Q: The target is N-formylglutamate amidohydrolase from Candidatus Dojkabacteria.

Target sequence: MKRNEYVEIIEGRIPVLLSAPHVYPHRRPSLTLSYKGGEEFTDMIVREICGNTGAWGIIQAKETPFDPNYHKIMDNPYKEAVAQIIKIGNITKFLDIHGLNLSNEYDLGIYYPSKYFKSINLSKDISNAVDKGKLRGINSCIFRLNDDLEETLGEYVASELKVPSVQLEVARYIRESDKLRNAFIGNLSEYVLL

Starting nanobody, numbered sequentially: QVQLQESGGGLVQSGGSLRLSCAASRNINEFFTMGWYRQAPGNQRELVASISSTGRTDYVDSVKGRFTISRDIAENTVYLQMNSLNPEDTAVYYCKGNRIERSVLLEYWGKGTQVTVSS

Predicted complex (target, then binder):
Amino acid sequence: MKRNEYVEIIEGRIPVLLSAPHVYPHRRPSLTLSYKGGEEFTDMIVREICGNTGAWGIIQAKETPFDPNYHKIMDNPYKEAVAQIIKIGNITKFLDIHGLNLSNEYDLGIYYPSKYFKSINLSKDISNAVDKGKLRGINSCIFRLNDDLEETLGEYVASELKVPSVQLEVARYIRESDKLRNAFIGNLSEYVLL
Amino acid sequence: QVQLQESGGGLVQSGGSLRLSCAASRNINEFFTMGWYRQAPGNQRELVASISSTGRTDYVDSVKGRFTISRDIAENTVYLQMNSLNPEDTAVYYCKGNRIERSVLLEYWGKGTQVTVSS
Repeated sequence: MKRNEYVEIIEGRIPVLLSAPHVYPHRRPSLTLSYKGGEEFTDMIVREICGNTGAWGIIQAKETPFDPNYHKIMDNPYKEAVAQIIKIGNITKFLDIHGLNLSNEYDLGIYYPSKYFKSINLSKDISNAVDKGKLRGINSCIFRLNDDLEETLGEYVASELKVPSVQLEVARYIRESDKLRNAFIGNLSEYVLL
Repeated sequence: QVQLQESGGGLVQSGGSLRLSCAASRNINEFFTMGWYRQAPGNQRELVASISSTGRTDYVDSVKGRFTISRDIAENTVYLQMNSLNPEDTAVYYCKGNRIERSVLLEYWGKGTQVTVSS
């Protein structure tokens, strides 16, 4: 028996799971580079929402030789833990927290898998929930994941486990600002508690 | 404590078949994914086949159509049926199960069983 070193789990008490699979560098075999850089502050977002709400969390705990977000990698302990948490916690919503680079035309990308009809409603609810307070007027874009190319955790959760899921891509300037990051955390926490 | 024990390895001629068994000391429904790994001398240990808690199976390309992973919940056992074996399948085969305990993802490994395929 040994602990898996790549996966951190936050025990929750409500049926919501938040995930940060790209906190640290990770290997993406489909790219020319051996590793991609981490998406900073995504772990803090997950930890604080879990603390505010009692939601479950899963976090990439260190640099991985695999991409936790690509579920078609056969040896993916992050995906395996997601599947187990979903059963243990009776999870009804999956929110996968990621980061955008600085060059995007929008502040928040909300990607829903199309193979489970409830995911589009989740994406709309989140778009509305974030657009308030200090983030009022946030430019949110909702994208449908391509069914033929879907290899993400959100697609796995939606298509295999039948749990509504979205992948949230949060702009770096929001994540790096204590003020804006805390507003995002607060707004999303209020939605999670509904 | 959970223990995994492999059996069914041995020497077999090329083209032959073997069935590996992985007996668990506790209910295998406590594992959310179980898998067979193999390691040949000088190589990294690699995943060969996996089975999820819902019964979904996956295979590495080199064994698709030849190997079948299955489970028997009543017997607490996971199987690997290996057909059309060739010398490149020679390795120590390990059973693995994953389980969350007290908010920690734990990995349980068997001690391995040797499979040798003669030409």

A: Every structure and binding effect here comes from a computer model, and none is measured.

Q: The first step combines S53E and R56Y in CDR2 with E107L in CDR3. Ser53 grazes the target's Lys87, Arg56 forms a salt bridge with its Glu160, and Glu107 hydrogen-bonds to its Lys2 and Asn4. What happens?

A: Predicted affinity is far lower, and the model cannot place the nanobody reliably. Losing the salt bridge and Glu107's polar side chain could both matter. The starting sequence remains the working design.

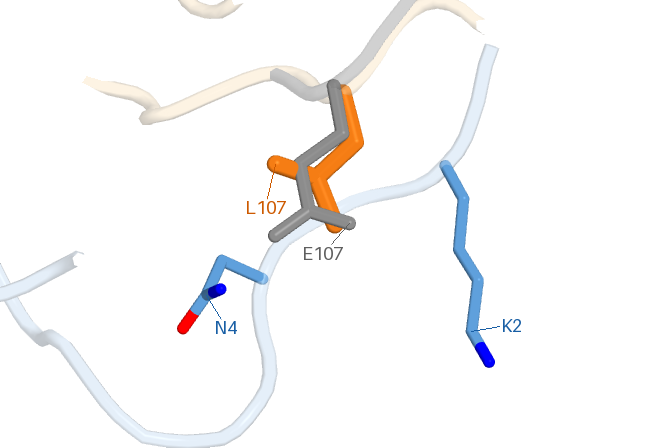
E107L beside the target's Lys2 and Asn4, with the old side chain gray, the new one orange and target residues blue. In every panel, a dashed line is a polar contact in that particular model; only those that persist from model to model count as bonds in the text.

Q: What about F32Y and T33Q in CDR1, with L105F in CDR3? Phe32 rests on the target's Gln84 and Lys87, and Thr33 on its Glu80. Leu105 lies against its Asn4, Val7 and Pro77.

A: This set is predicted to diminish binding sharply and is dropped. No dependable complex emerges. All three side chains grow, so crowding is plausible, but none can be singled out.

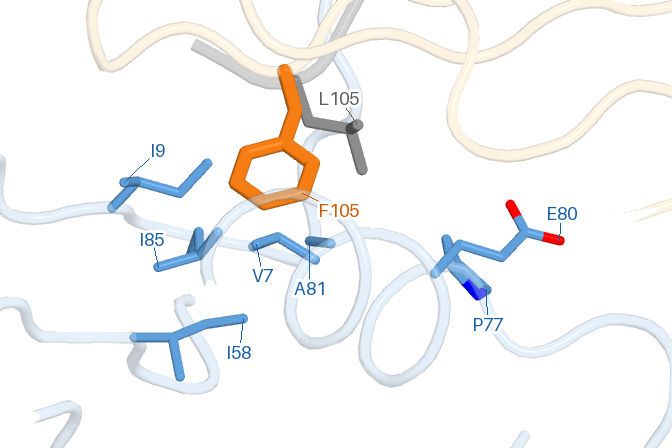
L105F laid onto the earlier pose, near the target's Val7, Pro77, Glu80 and Ala81.

Q: And T54R, D58F and S103Y? In CDR2, Thr54 has no lasting contact and Asp58 touches the target's Met74. In CDR3, Ser103 hydrogen-bonds to the target's Glu11.

A: The variant is much less likely to bind, by the model, so the working design stands. Its placement is uncertain, though tyrosine may be too long to reproduce serine's bond.

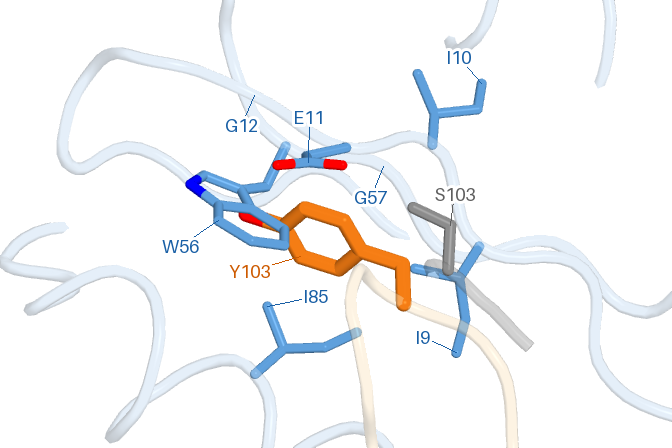
S103Y laid onto the earlier pose, near the target's Ile9, Ile10 and Glu11.

Q: Next come N98S and V104L in CDR3. Asn98 hydrogen-bonds to the target's Glu80, and Val104 leans on its Arg3. How do they fare?

A: They are predicted to boost binding, and both enter the working design. Ser98 keeps the bond to Glu80, and Leu104 still meets Arg3. A shorter polar side chain may fit more easily against the helix carrying Glu80, but the unchanged partners leave the gain unexplained.

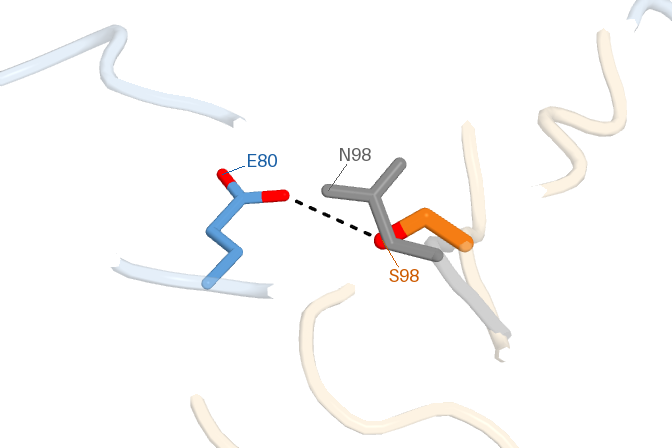
N98S beside the target's Glu80.

Q: What do F32W and D58E do? Phe32 now sits against the target's Ala83 and Gln84, and Asp58 against its Met74.

A: They are expected to hurt greatly, and neither is kept. Trp32 finds no stable partner. Glu58 reaches the target's Ile73 as well as Met74, but approaches its Glu151, where like charges probably repel. The nanobody's framework residues Tyr37 and Leu47 also lose hold of the target's Asp75.

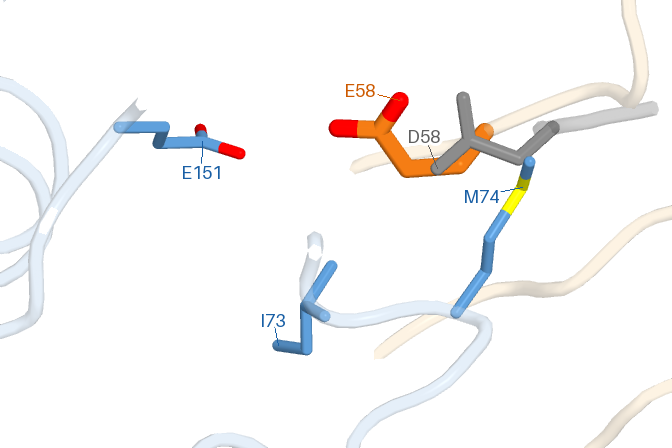
D58E near the target's Ile73, Met74 and Glu151.

Q: Suppose F32I comes with I100R. Phe32 has the same partners, while Ile100 in CDR3 nestles among the target's Ile9, Ile85 and Ile88, its backbone bonded to Gln84.

A: Predicted affinity is much lower, with no trustworthy pose, and the pair is discarded. Putting a charge into that cluster of isoleucines is probably costly, although F32I may contribute.

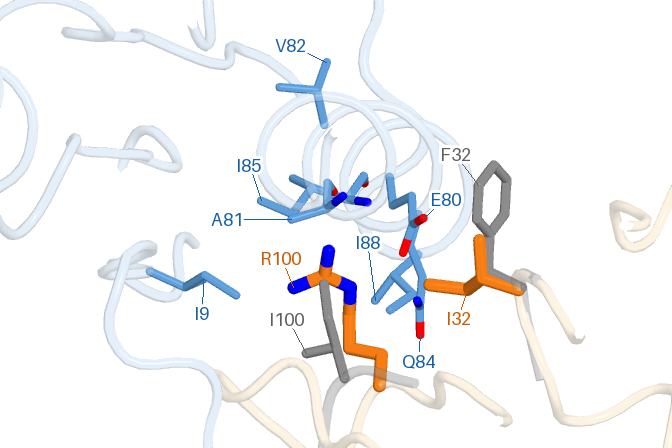
I100R and F32I laid onto the earlier pose, near the target's Ile9, Gln84, Ile85 and Ile88.

Q: How about I100W with L106Y? Ile100 occupies that cluster, and Leu106, further along CDR3, touches the target's Met1 and Arg3.

A: By the model, binding is far less likely, so the working design is unchanged. The arrangement of the chains is unresolved. Tryptophan is hydrophobic but, like arginine, much larger than isoleucine, so space may be limited here. L106Y could also be responsible.

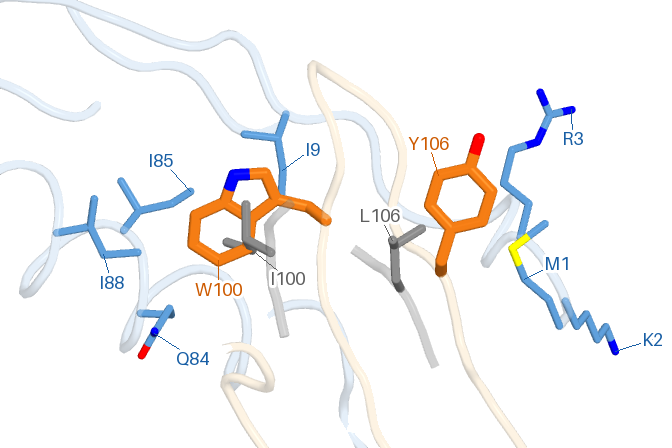
I100W and L106Y with the target's Met1, Arg3, Ile9, Ile85 and Ile88.

Q: The next step pairs Y59N in CDR2 with L105V. Tyr59 only brushes the target's Met74. Leu105 covers its Val7 and Pro77 and shares a backbone hydrogen bond with its Asn4. What is the prediction?

A: The pair is expected to hurt badly and is set aside. The model settles on no clear binding mode. Valine may be too short to cover that nonpolar patch, while Tyr59 might support the nanobody's own fold.

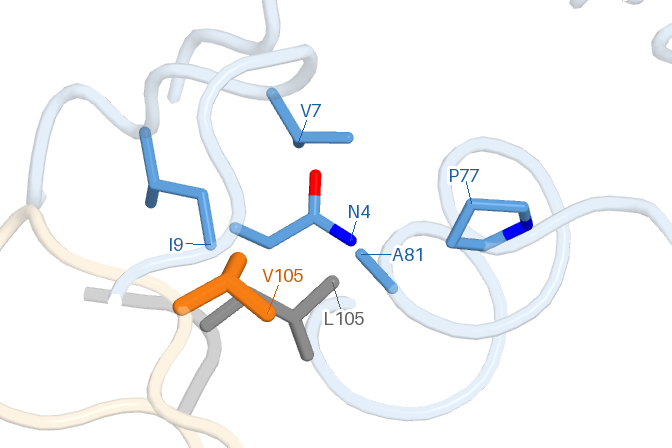
L105V near the target's Asn4, Val7 and Pro77.

Q: What if R56M and S103R replace the residues that pair with the target's Glu160 and Glu11, respectively?

A: They are predicted to diminish binding greatly, and the working design stays. The nanobody shifts: Met56 lies on the target's Lys87, while Arg103 forms a salt bridge with its Glu8 and bonds to Ile9 through the backbone, but nears the positive Arg47. Other salt bridges appear, yet the original glutamate pairings go, as do framework contacts with the target's Met74 and Asp75. The new contacts apparently cannot repay those losses.

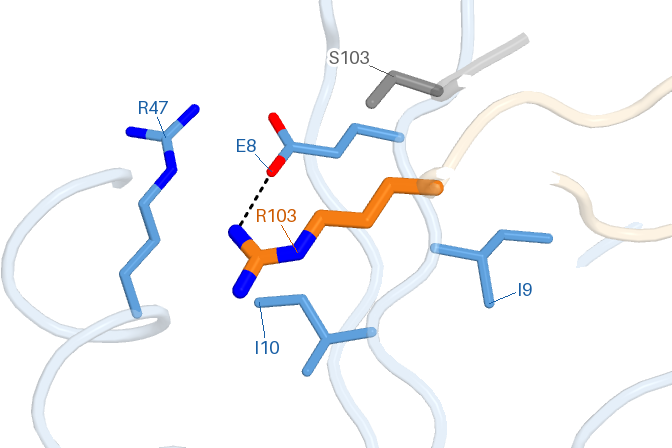
S103R with the old binder laid onto the new pose, near the target's Glu8, Ile9, Ile10 and Arg47.

Q: And Y59F, S103Y and L104D together? Tyr59 skims the target's Met74, Ser103 bonds to its Glu11, and Leu104 rests on its Arg3.

A: Predicted affinity is far lower, and none is carried forward. No credible pose is available to show whether Asp104 pairs with Arg3. Each bulky replacement for Ser103 has accompanied a large drop, suggesting a preference for a small side chain, though none comes alone.

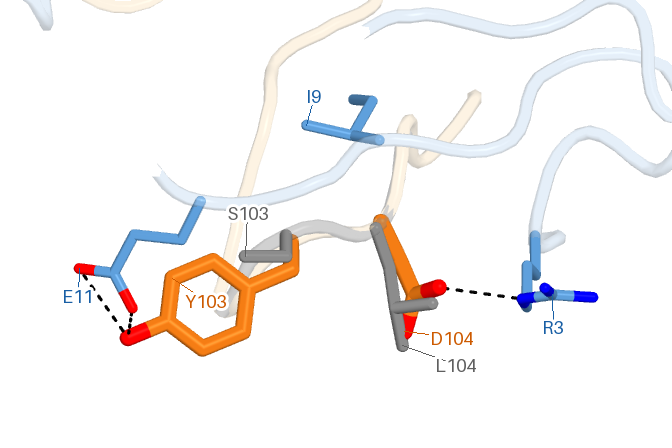
S103Y and L104D near the target's Arg3, Ile9 and Glu11.

Q: What about F32G, R99A and L105F? Phe32 touches the target's Ala83 and Gln84, Arg99 in CDR3 hardly meets Gln84, and Leu105 contacts the target's Asn4, Val7 and Pro77.

A: This variant is more likely to bind, by the model, and becomes the working design. Phe105 keeps leucine's contacts and extends to the target's Glu80 and Ala81. Gly32 and Ala99 make only glancing contact. The nanobody's Thr33 gains hydrogen bonds to Glu80 and its Ser50 meets the target's Met74, although Tyr37 and Leu47 let go of the target's Asp75.

Removing bulk may let CDR1 settle against the helix while phenylalanine covers more surface. L105F also appears in the earlier unfavorable set with F32Y and T33Q, so its companions seem to matter.

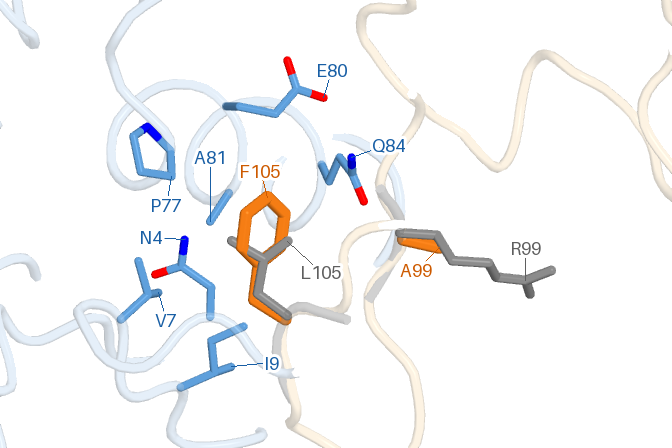
L105F and R99A near the target's Val7, Pro77, Glu80, Ala81 and Gln84.

Q: Now take F105D and E107A. Phe105 spans the target's surface from Val7 to Ala81, and Glu107 bonds to its Lys2 and Asn4. What follows?

A: They are expected to hurt severely and are not adopted. The model gives no convincing complex. Aspartate would put a negative charge on a largely nonpolar patch beside the target's Glu80, and alanine cannot make a side-chain bond to Asn4. Either could be costly.

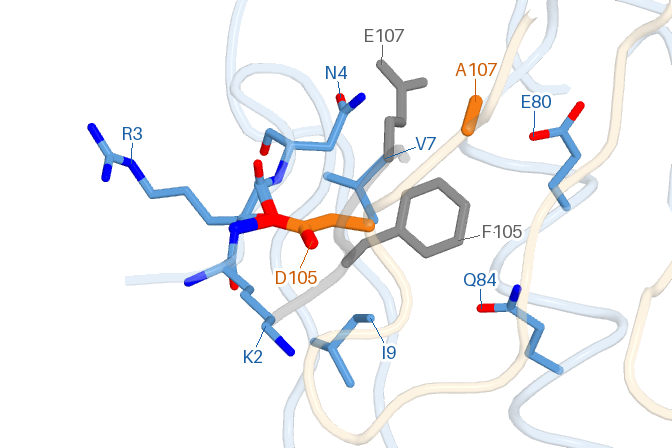
F105D and E107A near the target's Lys2, Asn4, Val7 and Glu80.

Q: How do T33S and L104V fare? Thr33 bonds to the target's Glu80 through both backbone and side chain, and Leu104 lies on its Arg3.

A: Predicted affinity is higher, and the working design takes both. Ser33 preserves the Glu80 bonds, and the restored Val104 still touches Arg3. Tyr37 and Leu47 regain the target's Asp75, while Ser50 leaves its Met74 and Leu106 leaves its Met1. Slightly smaller side chains may let the CDRs and framework engage together, though their separate effects are unknown.

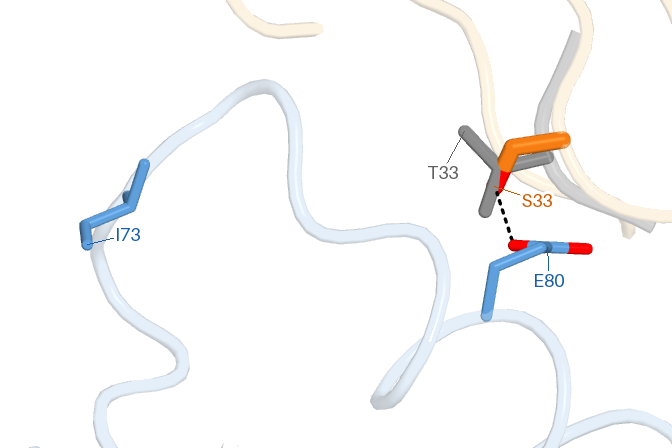
T33S near the target's Ile73 and Glu80.

Q: What of D58W, Y59M and A99L? Asp58 touches the target's Met74, Tyr59 grazes it, and Ala99 brushes the target's Gln84.

A: They are predicted to diminish binding and are left out. Neither Trp58 nor Met59 holds a contact, and Leu99 remains peripheral. Leu106 recovers the target's Met1, but the framework's Val60 loses Met74. The added hydrophobic bulk at 58 and 99 seems to find nothing useful to cover.

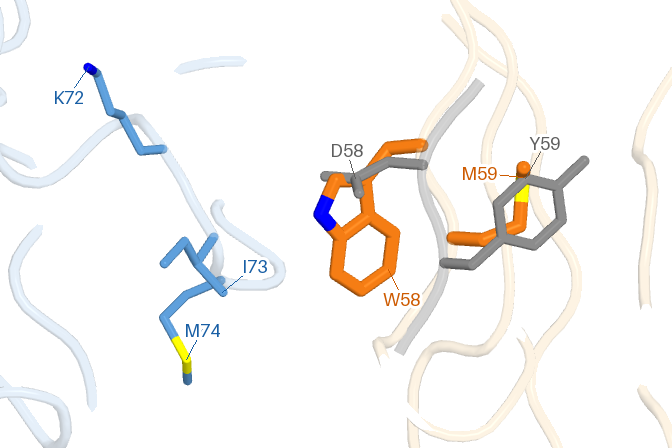
D58W and Y59M near the target's Lys72, Ile73 and Met74.

Q: And R56T with S98G? Arg56 pairs with the target's Glu160, while Ser98 now bonds to its Gln84 through backbone and side chain.

A: By the model, this variant is less likely to bind, and the working design stands. Thr56 has no steady partner, Gly98 retains only the backbone bond, and Phe105 slips off the target's Val7. The lost salt bridge and hydroxyl bond are both plausible causes.

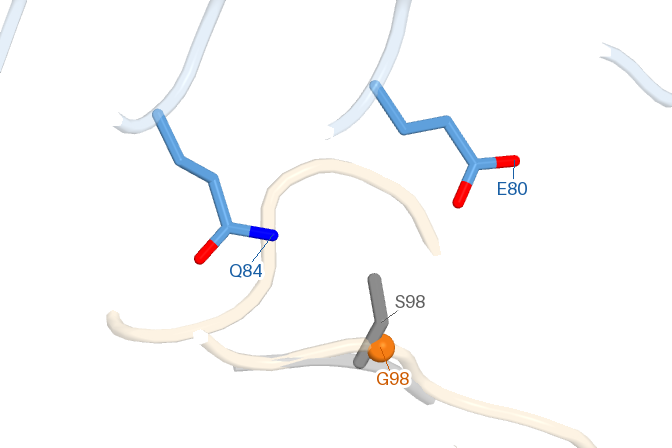
S98G near the target's Glu80 and Gln84.

Q: Which design comes out best overall?

A: The one carrying F32G, T33S, N98S, R99A and L105F, with position 104 back at valine. Its predicted affinity is far higher than the start's, and its interface is modelled with confidence.

Final sequence: QVQLQESGGGLVQSGGSLRLSCAASRNINEFGSMGWYRQAPGNQRELVASISSTGRTDYVDSVKGRFTISRDIAENTVYLQMNSLNPEDTAVYYCKGSAIERSVFLEYWGKGTQVTVSS

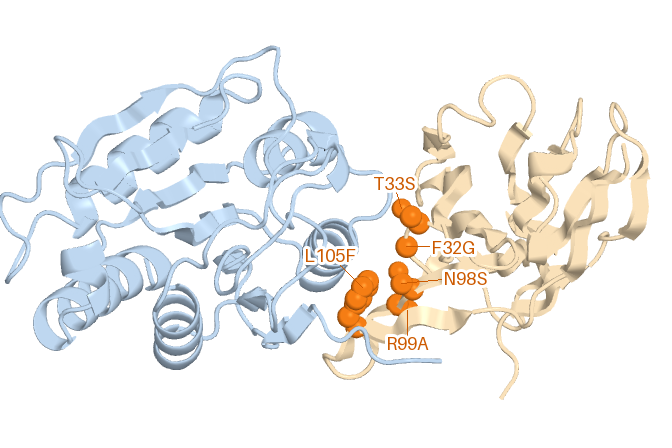
The whole final complex, with the target pale blue, the binder pale orange and side chains that differ from the start as orange spheres.

Q: What does this target want from a binder?

A: The predictions favor hydrophobic CDR3 side chains of fitting size: isoleucine at 100 among the target's Ile9, Ile85 and Ile88, and phenylalanine at 105 across its Val7, Pro77 and Ala81. The binder's Phe105 and Glu107 also make backbone bonds to the target's N-terminal loop, with Glu107 adding a side-chain bond to Asn4.

Small polar residues appear to suit the surroundings, with serines at 33, 98 and 103 bonding to the target's Glu80, Gln84 and Glu11. Arg56 supplies a positive charge for the target's Glu160. The binder's Tyr37, Leu47, Asp58, Val60 and Lys96 hold the target's Met74 and Asp75 loop.

The predictions lean toward little bulk at 32 and 99, and against charge at 100 or 105, large residues at 58, 100 or 103, and removing Arg56. Since every step combines mutations, these preferences for single positions remain inferences.